# Nanobody substitutions against a Laribacter DUF2442 domain containing protein

Target, a DUF2442 domain containing protein from Laribacter: MTARLTQVLPLHGQRMIVGFDNGISATLWLSRVTAGMQEDFSALADPALFRSATVSDNQVVWSNGLKLSGEQLYAHARGQH

Starting nanobody, numbered sequentially rather than by an antibody scheme: DVQLVESGGGLVQAGGSLRLSCAASGFTFSKYEMYWGRQAPGKGREWVSGIDPKSKYPAYASSVKGRFTISRDNAKNTLYLQMNNLKPEDTALYYCVKLKSNEEDYYPDPFQKAYWGQGTQVTVSS

Co-folded model of the target and the binder:
């Protein structure tokens, strides 16, 4: 069962807290979530860009157009990746 | 024992300001990331803001960014939230939050692995 993303708090060290509409929340490392993806997330090393994270349409979206799906993030929050 | 005591809530008109405080004891405050959470009537708890031990990297939920400012005074073991341009949707019980484990954990459930205070009520009228 998958819940929908409701919050993201970008933290220092390229970590973020994500929250879901079923009350689940987790602290995630960007490097672990993006491991094995073909997209290049290296631009997010810039703290100002990383802090631009918002939730849109069940995704975390950064101002440069990079995004991560809520389904992928939920799997990581549950420890199921 | 970890204790977190929030204060500074109240009734305020939309557009107004409040400053919340959280007095912390029972742990080495200066070593921990600290957070504010809130719970609006009929809704689940949500994160509002967080701050690292040295105040170099404040974090905000997008709904409050630009209006709220988190800060801490490690000498006084106190966490603050300055809330400006308050809106009716900011009405909630506001909690000071300390995670039970260190910030390095990969995926702990912060709601179940955190200490939450009793909360301070903020009510914003239109």
């Amino acid at each position: 069962m998958t819940a929908r993303l409701t919050q993201v708090l970008p933290l220092h060290g390229q970590r973020m807290i994500v929250g879901f509409d079923n009350g689940i929340s987790a602290t995630l490392w960007l490097s672990r979530v993006t491991a094995g993806m073909q997209e290049d997330f290296s631009a997010l090393a810039d703290p100002a860009l990383f802090r631009s994270a918002t939730v849109s349409d069940n995704q975390v979206v950064w101002s440069n157009g990079l995004k991560l799906s809520g389904e992928q993030l939920y799997a990581h929050a549950r420890g199921q990746h | 024992d970890v204790q977190l005591v929030e204060s500074g809530g109240g009734l305020v008109q939309a557009g107004g300001s409040l400053r919340l405080s959280c007095a912390a004891s029972g742990f080495t405050f200066s070593k921990y990331e600290m957070y504010w959470g809130r719970q609006a009537p009929g809704k689940g708890r949500e994160w509002v803001s967080g701050i690292d031990p040295k105040s170099k990297y404040p974090a905000y939920a997008s709904s409050v960014k630009g209006r709220f400012t988190i800060s801490r005074d490690n000498a006084k073991n106190t966490l603050y939230l300055q809330m400006n341009n308050l809106k009716p949707e900011d009405t909630a019980l506001y909690y000071c939050v300390k995670l039970k484990s260190n910030e390095e954990d990969y995926y702990p459930d912060p709601f179940q692995k955190a200490y939450w205070g009793q909360g301070t009520q903020v009510t914003v009228s239109s």

All structures and binding outcomes here are computed predictions, with no affinity measurements behind them.

## CDR2 and the CDR3 loop

P58M+Y106A was predicted to weaken binding relative to the starting nanobody, which was retained. In CDR2, Met58 only grazed the target's Arg51, as proline had. In CDR3, Tyr106 had rested against the target's helical Arg32, whereas alanine merely brushed Thr27. Losing the ring's packing was the likelier cause, though the substitutions were not tested separately.

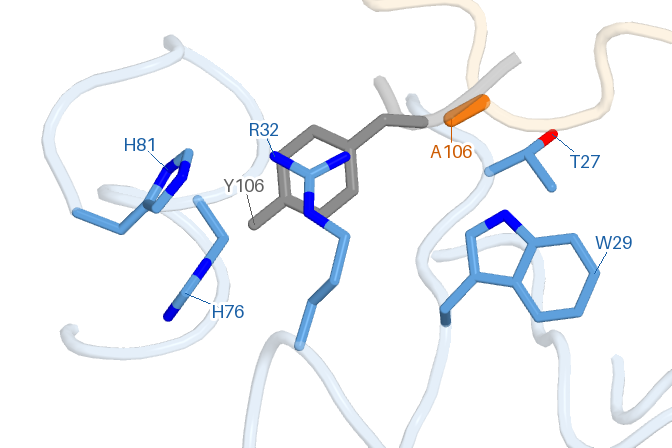
Y106A near target Thr27, Trp29 and Arg32, with the old side chain gray, the new one orange and target residues blue. Here and below, any dashes link polar atoms that lie close in one sampled model; some don't hold up in repeat predictions, and the text doesn't count them.

Predicted affinity increased with E104G+P110L, which became the best design so far. CDR3 position 104 traded a faint contact with the target's Trp29 for one with Thr27, and Leu110 lay against target strand residues Ser25 and Ala26, like the proline before it. These contacts did not explain the gain. Glycine's flexibility or leucine's backbone NH, which proline lacks, may have suited the strand.

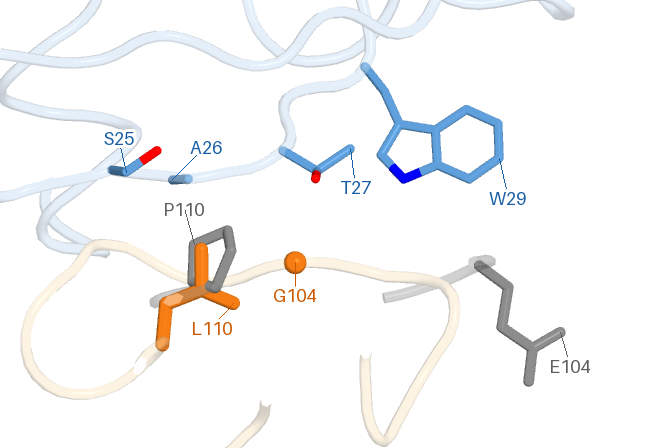
E104G+P110L beside target Ser25, Ala26, Thr27 and Trp29.

D105E left predicted affinity about the same and was not kept. Asp105 had skimmed the target's Thr27 and Ala77, and the longer glutamate skimmed Thr27 and Trp29. The binder's Tyr106 gained packing on His76, but the acid itself found no firm partner.

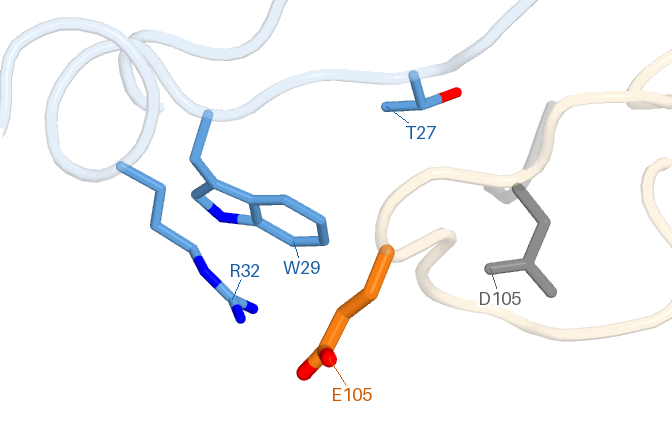
D105E near target Thr27, Trp29 and Arg32, with the old binder overlaid on the new pose.

## CDR3 positions 103 to 106 and their CDR1 and CDR2 partners

E33T+E103Y+G104Y+Y106K was predicted to impair binding and was discarded. In CDR1, Glu33 had formed a salt bridge with the target's Arg15, which the short, neutral threonine could not replace. Lys106 lost tyrosine's light contacts with target Ala77 and Gly79, while Tyr104 stayed marginal at Thr27. The binder's Tyr103 and Asp105 gained packing on Trp29, apparently too little compensation.

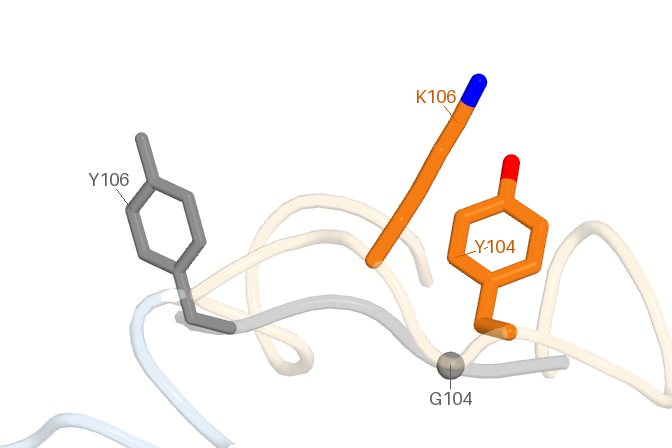
G104Y+Y106K with the old binder overlaid on the new pose and no target residue close enough to draw.

With E103G, predicted affinity increased, and this variant replaced the best design so far. Neither glutamate nor glycine made a lasting target contact, so the interface offered no direct explanation. A second consecutive glycine may have let CDR3 bend more favorably.

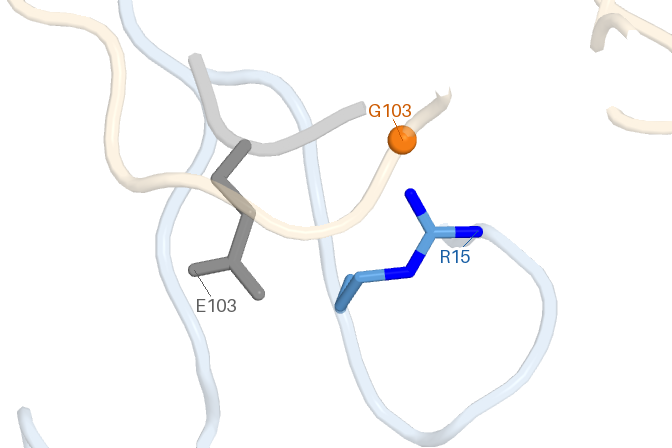
E103G near target Arg15, with the old binder overlaid on the new pose.

D105N made no appreciable difference to predicted binding, so Asp105 stayed. Aspartate had lightly touched the target's Trp29, and its neutral counterpart lightly touched Thr27 as well. The charge seemed to contribute little in this arrangement of the loop.

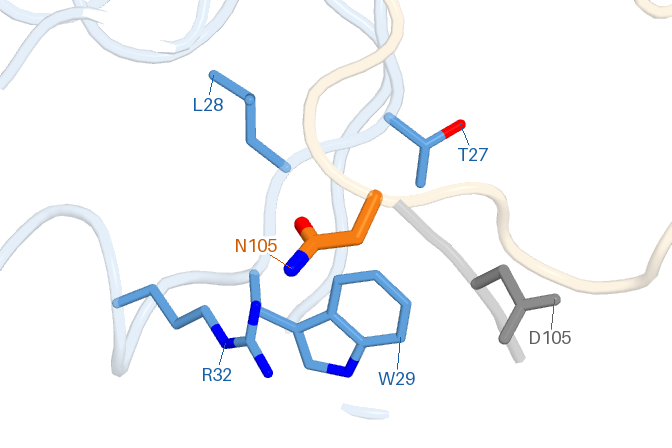
D105N near target Thr27, Leu28, Trp29 and Arg32, with the old binder overlaid on the new pose.

Predicted affinity decreased sharply for E33Y+G104F, which was set aside. Tyr33 packed against the target's Leu11 and hydrogen-bonded to Arg15 and the His12 backbone, but the salt bridge was gone. Phe104 lay against target Arg15 and Trp29, where glycine had only grazed Trp29. The added contacts presumably could not offset losing the charge pair, the flexible glycine or both.

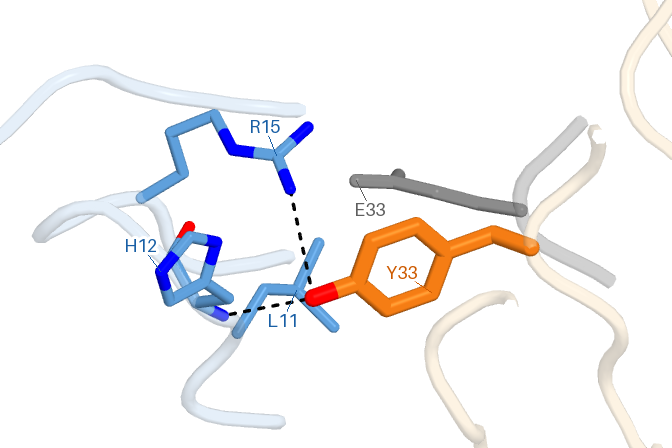
E33Y beside target Leu11, His12 and Arg15.

The variant Y57K+G103R+G104A+D105N was predicted to weaken binding and was not adopted. In CDR2, Tyr57 had covered the target's His12 and Pro47, but lysine retained only His12. Arg103 found no partner, Asn105 remained peripheral, and the Ala104 backbone gained a hydrogen bond to target Trp29. Removing the ring or both glycines may have been costly, as may adding positive charge against an arginine-bearing surface.

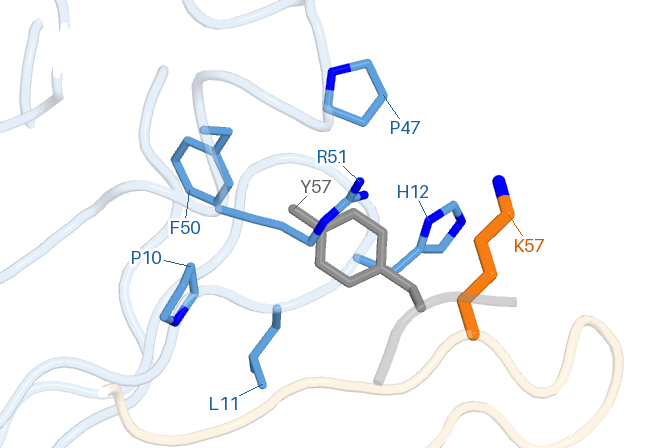
Y57K among target Leu11, His12, Pro47 and Arg51.

## CDR3 and the target strand around Thr27

K56S+D105E+Y106I+D109N was predicted to improve binding and was carried forward as the best design so far. Where Asp105 had only brushed the target's Trp29, Glu105 packed along Thr27, Leu28, Trp29 and Arg32, hydrogen-bonded to the Trp29 backbone and formed a salt bridge with Arg32. Tyr106 had rested on target Thr27 and Leu28, whereas Ile106 used its backbone to hydrogen-bond with Thr27, including the pairing of main chains typical of β-strands.

Asn109 settled against the target's Ile24, where aspartate had skimmed Ser25, and Ser56 in CDR2 came faintly into contact with Arg51. The binder's Gly104 and Leu110 also engaged Thr27, and Tyr107 gained Ala77. Because D105E alone had been neutral in an earlier background, the gain probably reflected the loop fitting the strand as a unit.

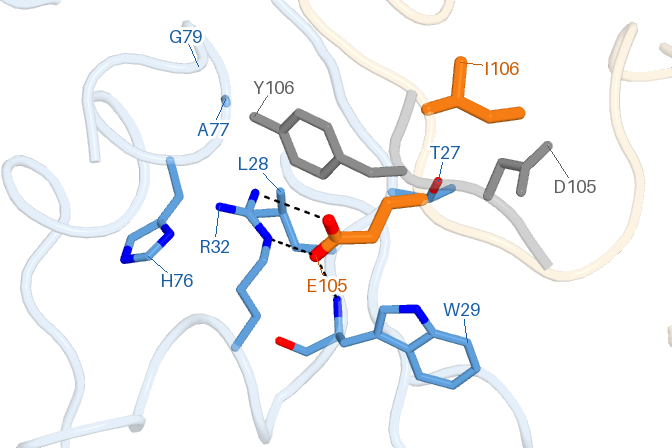
D105E+Y106I beside target Thr27, Leu28, Trp29 and Arg32.

Y35F+I106T+L110Y+F111Y decreased predicted affinity and was dropped. Leu110 had packed on the target's Ile17 and Ser25 through Thr27, pairing backbones with Ser25, while the bulkier tyrosine made only glancing contacts. Thr106 lost the hydrogen bonds to Thr27, and position 111 shifted from target Gly23 and Ser25 to Ile24. In CDR1, Phe35 added Leu9 and Leu11 to tyrosine's contact with target Ile17, but this hydrophobic gain seemingly could not repay the loss of strand pairing.

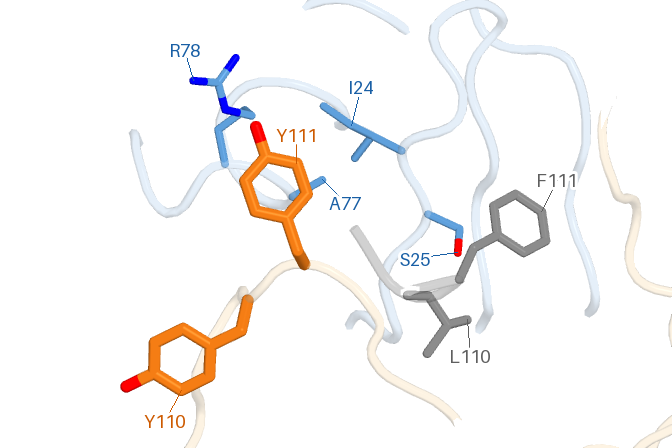
L110Y+F111Y near target Ile24, Ser25, Ala77 and Arg78, with the old binder overlaid on the new pose.

G103Y+G104L was predicted to impair binding, so both glycines stayed. In the best design so far, their backbones hydrogen-bonded to the target's Arg15 and Thr27, respectively. Both bonds vanished, with Tyr103 out of contact and Leu104 just reaching Thr27. The neighboring Glu105 also lost packing on target Leu28 and Arg32, suggesting that bulky side chains distorted the loop.

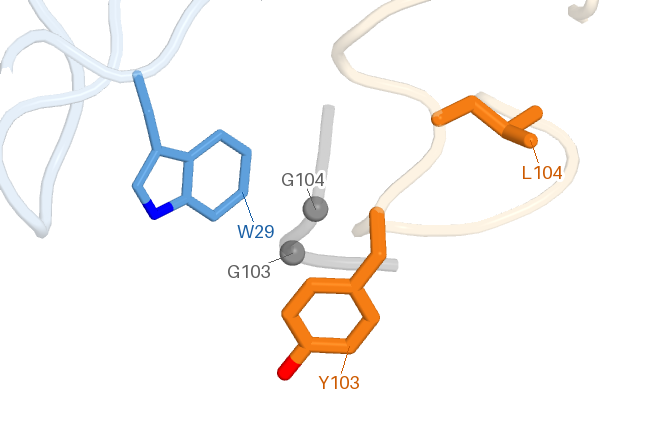
G103Y+G104L near target Trp29, with the old binder overlaid on the new pose.

Predicted affinity decreased with the single substitution Y107Q, which was not retained. Tyr107 had lain against the target's Ala77 and Gly79, at the end of a helix, while glutamine only skimmed Ser25 through Thr27. The binder's Asn109 gained a backbone bond to Ser25, but Gly104 and Glu105 lost contacts with Thr27. The flat ring probably both covered the helix end and steadied the loop.

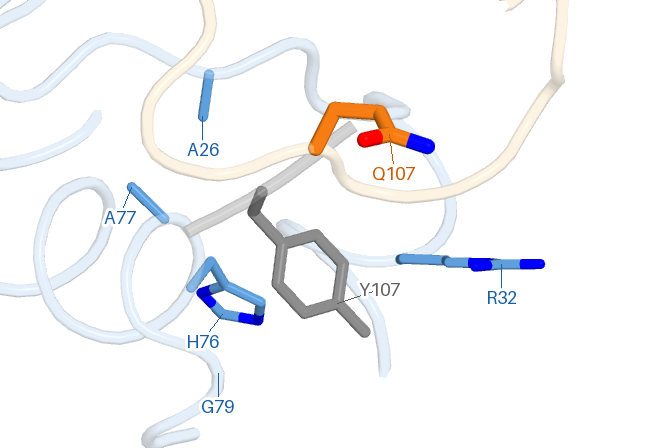
Y107Q near target Ala26, His76, Ala77 and Gly79.

G103E+E105D+I106F+N109D was predicted to weaken binding and was rejected. Glu103 lost glycine's backbone bond to the target's Arg15. Asp105 kept glutamate's charge but not its salt bridge with Arg32, plausibly because it was too short. Phe106 and Asp109 lost their holds on target Thr27 and Ile24, and even the unchanged Tyr107 left the helix end, pointing to a broad loosening of CDR3.

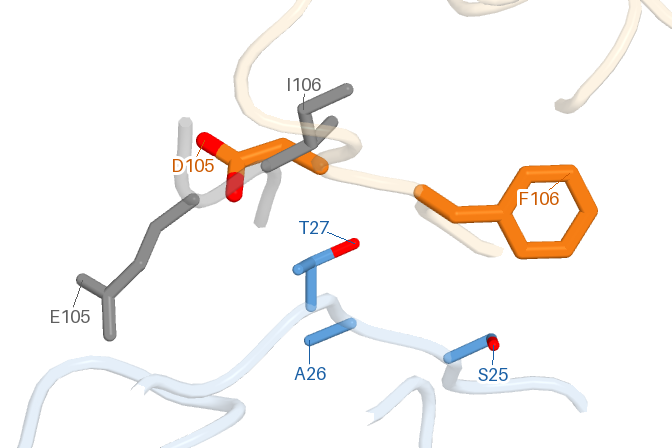
E105D+I106F near target Ser25, Ala26 and Thr27, with the old binder overlaid on the new pose.

## The patches around target His12 and Ala77

D52L+Y107F+N109I+L110I brought a large decrease in predicted affinity and was not pursued. In CDR2, Leu52 sat more firmly on the target's His12 than aspartate had. However, Phe107 left Ala77 and Gly79, Ile109 only grazed Ile24 and Ser25, and Ile110 lost all of leucine's steady contacts. Tyrosine's hydroxyl or leucine's shape may have mattered, but neither was isolated.

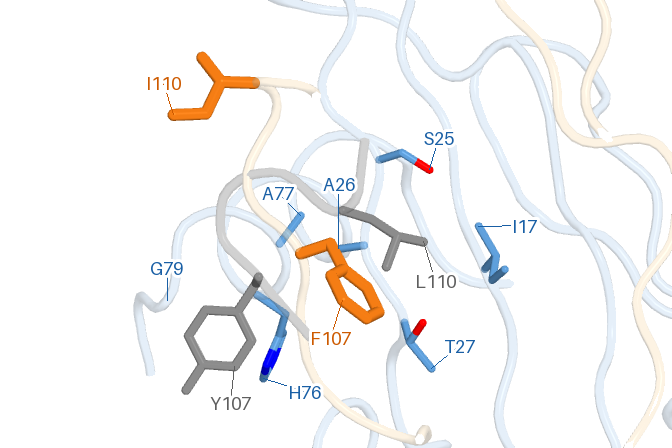
Y107F+L110I near target Ile17, Ser25, Thr27, Ala77 and Gly79.

Predicted binding was essentially unchanged by D52E+Y57F, and the best design so far stood. Glu52 packed on the target's His12, which aspartate had only brushed. Phe57 kept tyrosine's contacts with target Leu11, His12 and Arg51 and added Pro47 and Phe50. The hydroxyl appeared dispensable in this pair, and wider contact brought no evident benefit.

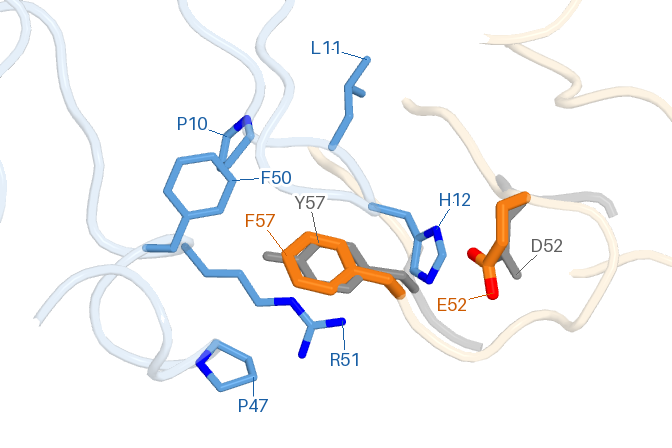
D52E+Y57F among target Leu11, His12, Pro47, Phe50 and Arg51.

Y35V+Y107V was predicted to impair binding severely and was discarded. Val35 hardly reached the target's Ile17, on which tyrosine had packed, and Val107 exchanged Ala77 and Gly79 for faint strand contacts. The binder's Trp47 also lost Leu9, and Gly104 and Glu105 lost contacts with Thr27. Valine was probably too small to stand in for these rings.

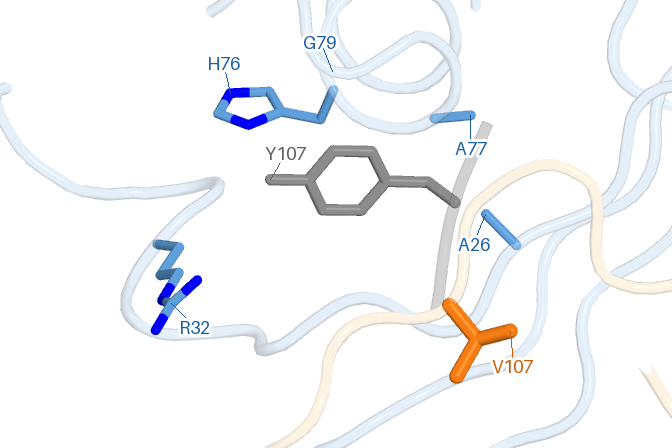
Y107V near target Ala26, His76, Ala77 and Gly79.

## The whole interface

The best design overall carried K56S+E103G+E104G+D105E+Y106I+D109N+P110L. It was predicted to bind far more strongly than the starting nanobody, with a confidently modelled interface.

Its sequence: DVQLVESGGGLVQAGGSLRLSCAASGFTFSKYEMYWGRQAPGKGREWVSGIDPKSSYPAYASSVKGRFTISRDNAKNTLYLQMNNLKPEDTALYYCVKLKSNGGEIYPNLFQKAYWGQGTQVTVSS

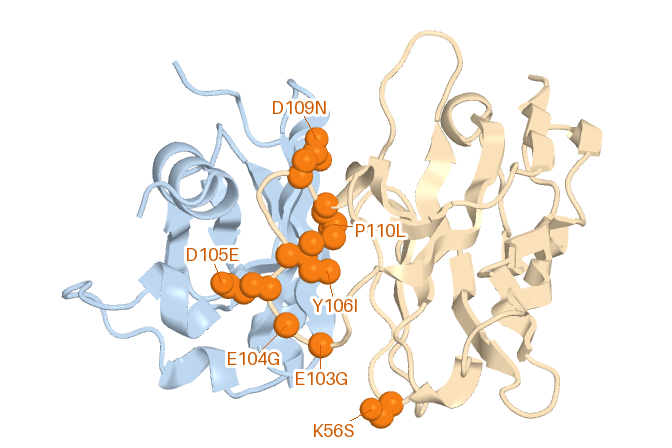
The final complex, with the target pale blue, the binder pale orange and side chains that differ from the start shown as orange spheres.

The predictions favored a CDR3 fitted along the target's strand from Gly23 to Trp29. That fit used glycines at binder positions 103 and 104, a long acidic side chain at 105 reaching Arg32, and Ile106 and Leu110 pairing backbones with Thr27 and Ser25. Neutral Asn109 and aromatic Phe111 packed on the same strand, while Tyr107 and Pro108 covered the target's helix end from Ala77 to Gly79. Of these preferences, only Gly103 and Tyr107 were supported by single substitutions.

Outside CDR3, the favored design kept an acid at 33 for the target's Arg15, an aromatic ring at 35 over Ile17 and another at 57 beside His12. Framework residues Trp47, against target Gln7, Leu9, Ile17 and Ser25, and Lys65, bonded to the Arg51 backbone, completed the interface but were never varied.

The predictions disfavored variants that put bulk at 103 or 104, removed the acid at 33, replaced Tyr107 or Leu110, or dropped the rings at 35 or 57. Extra packing elsewhere did not make up for lost salt bridges or lost backbone pairing with the strand.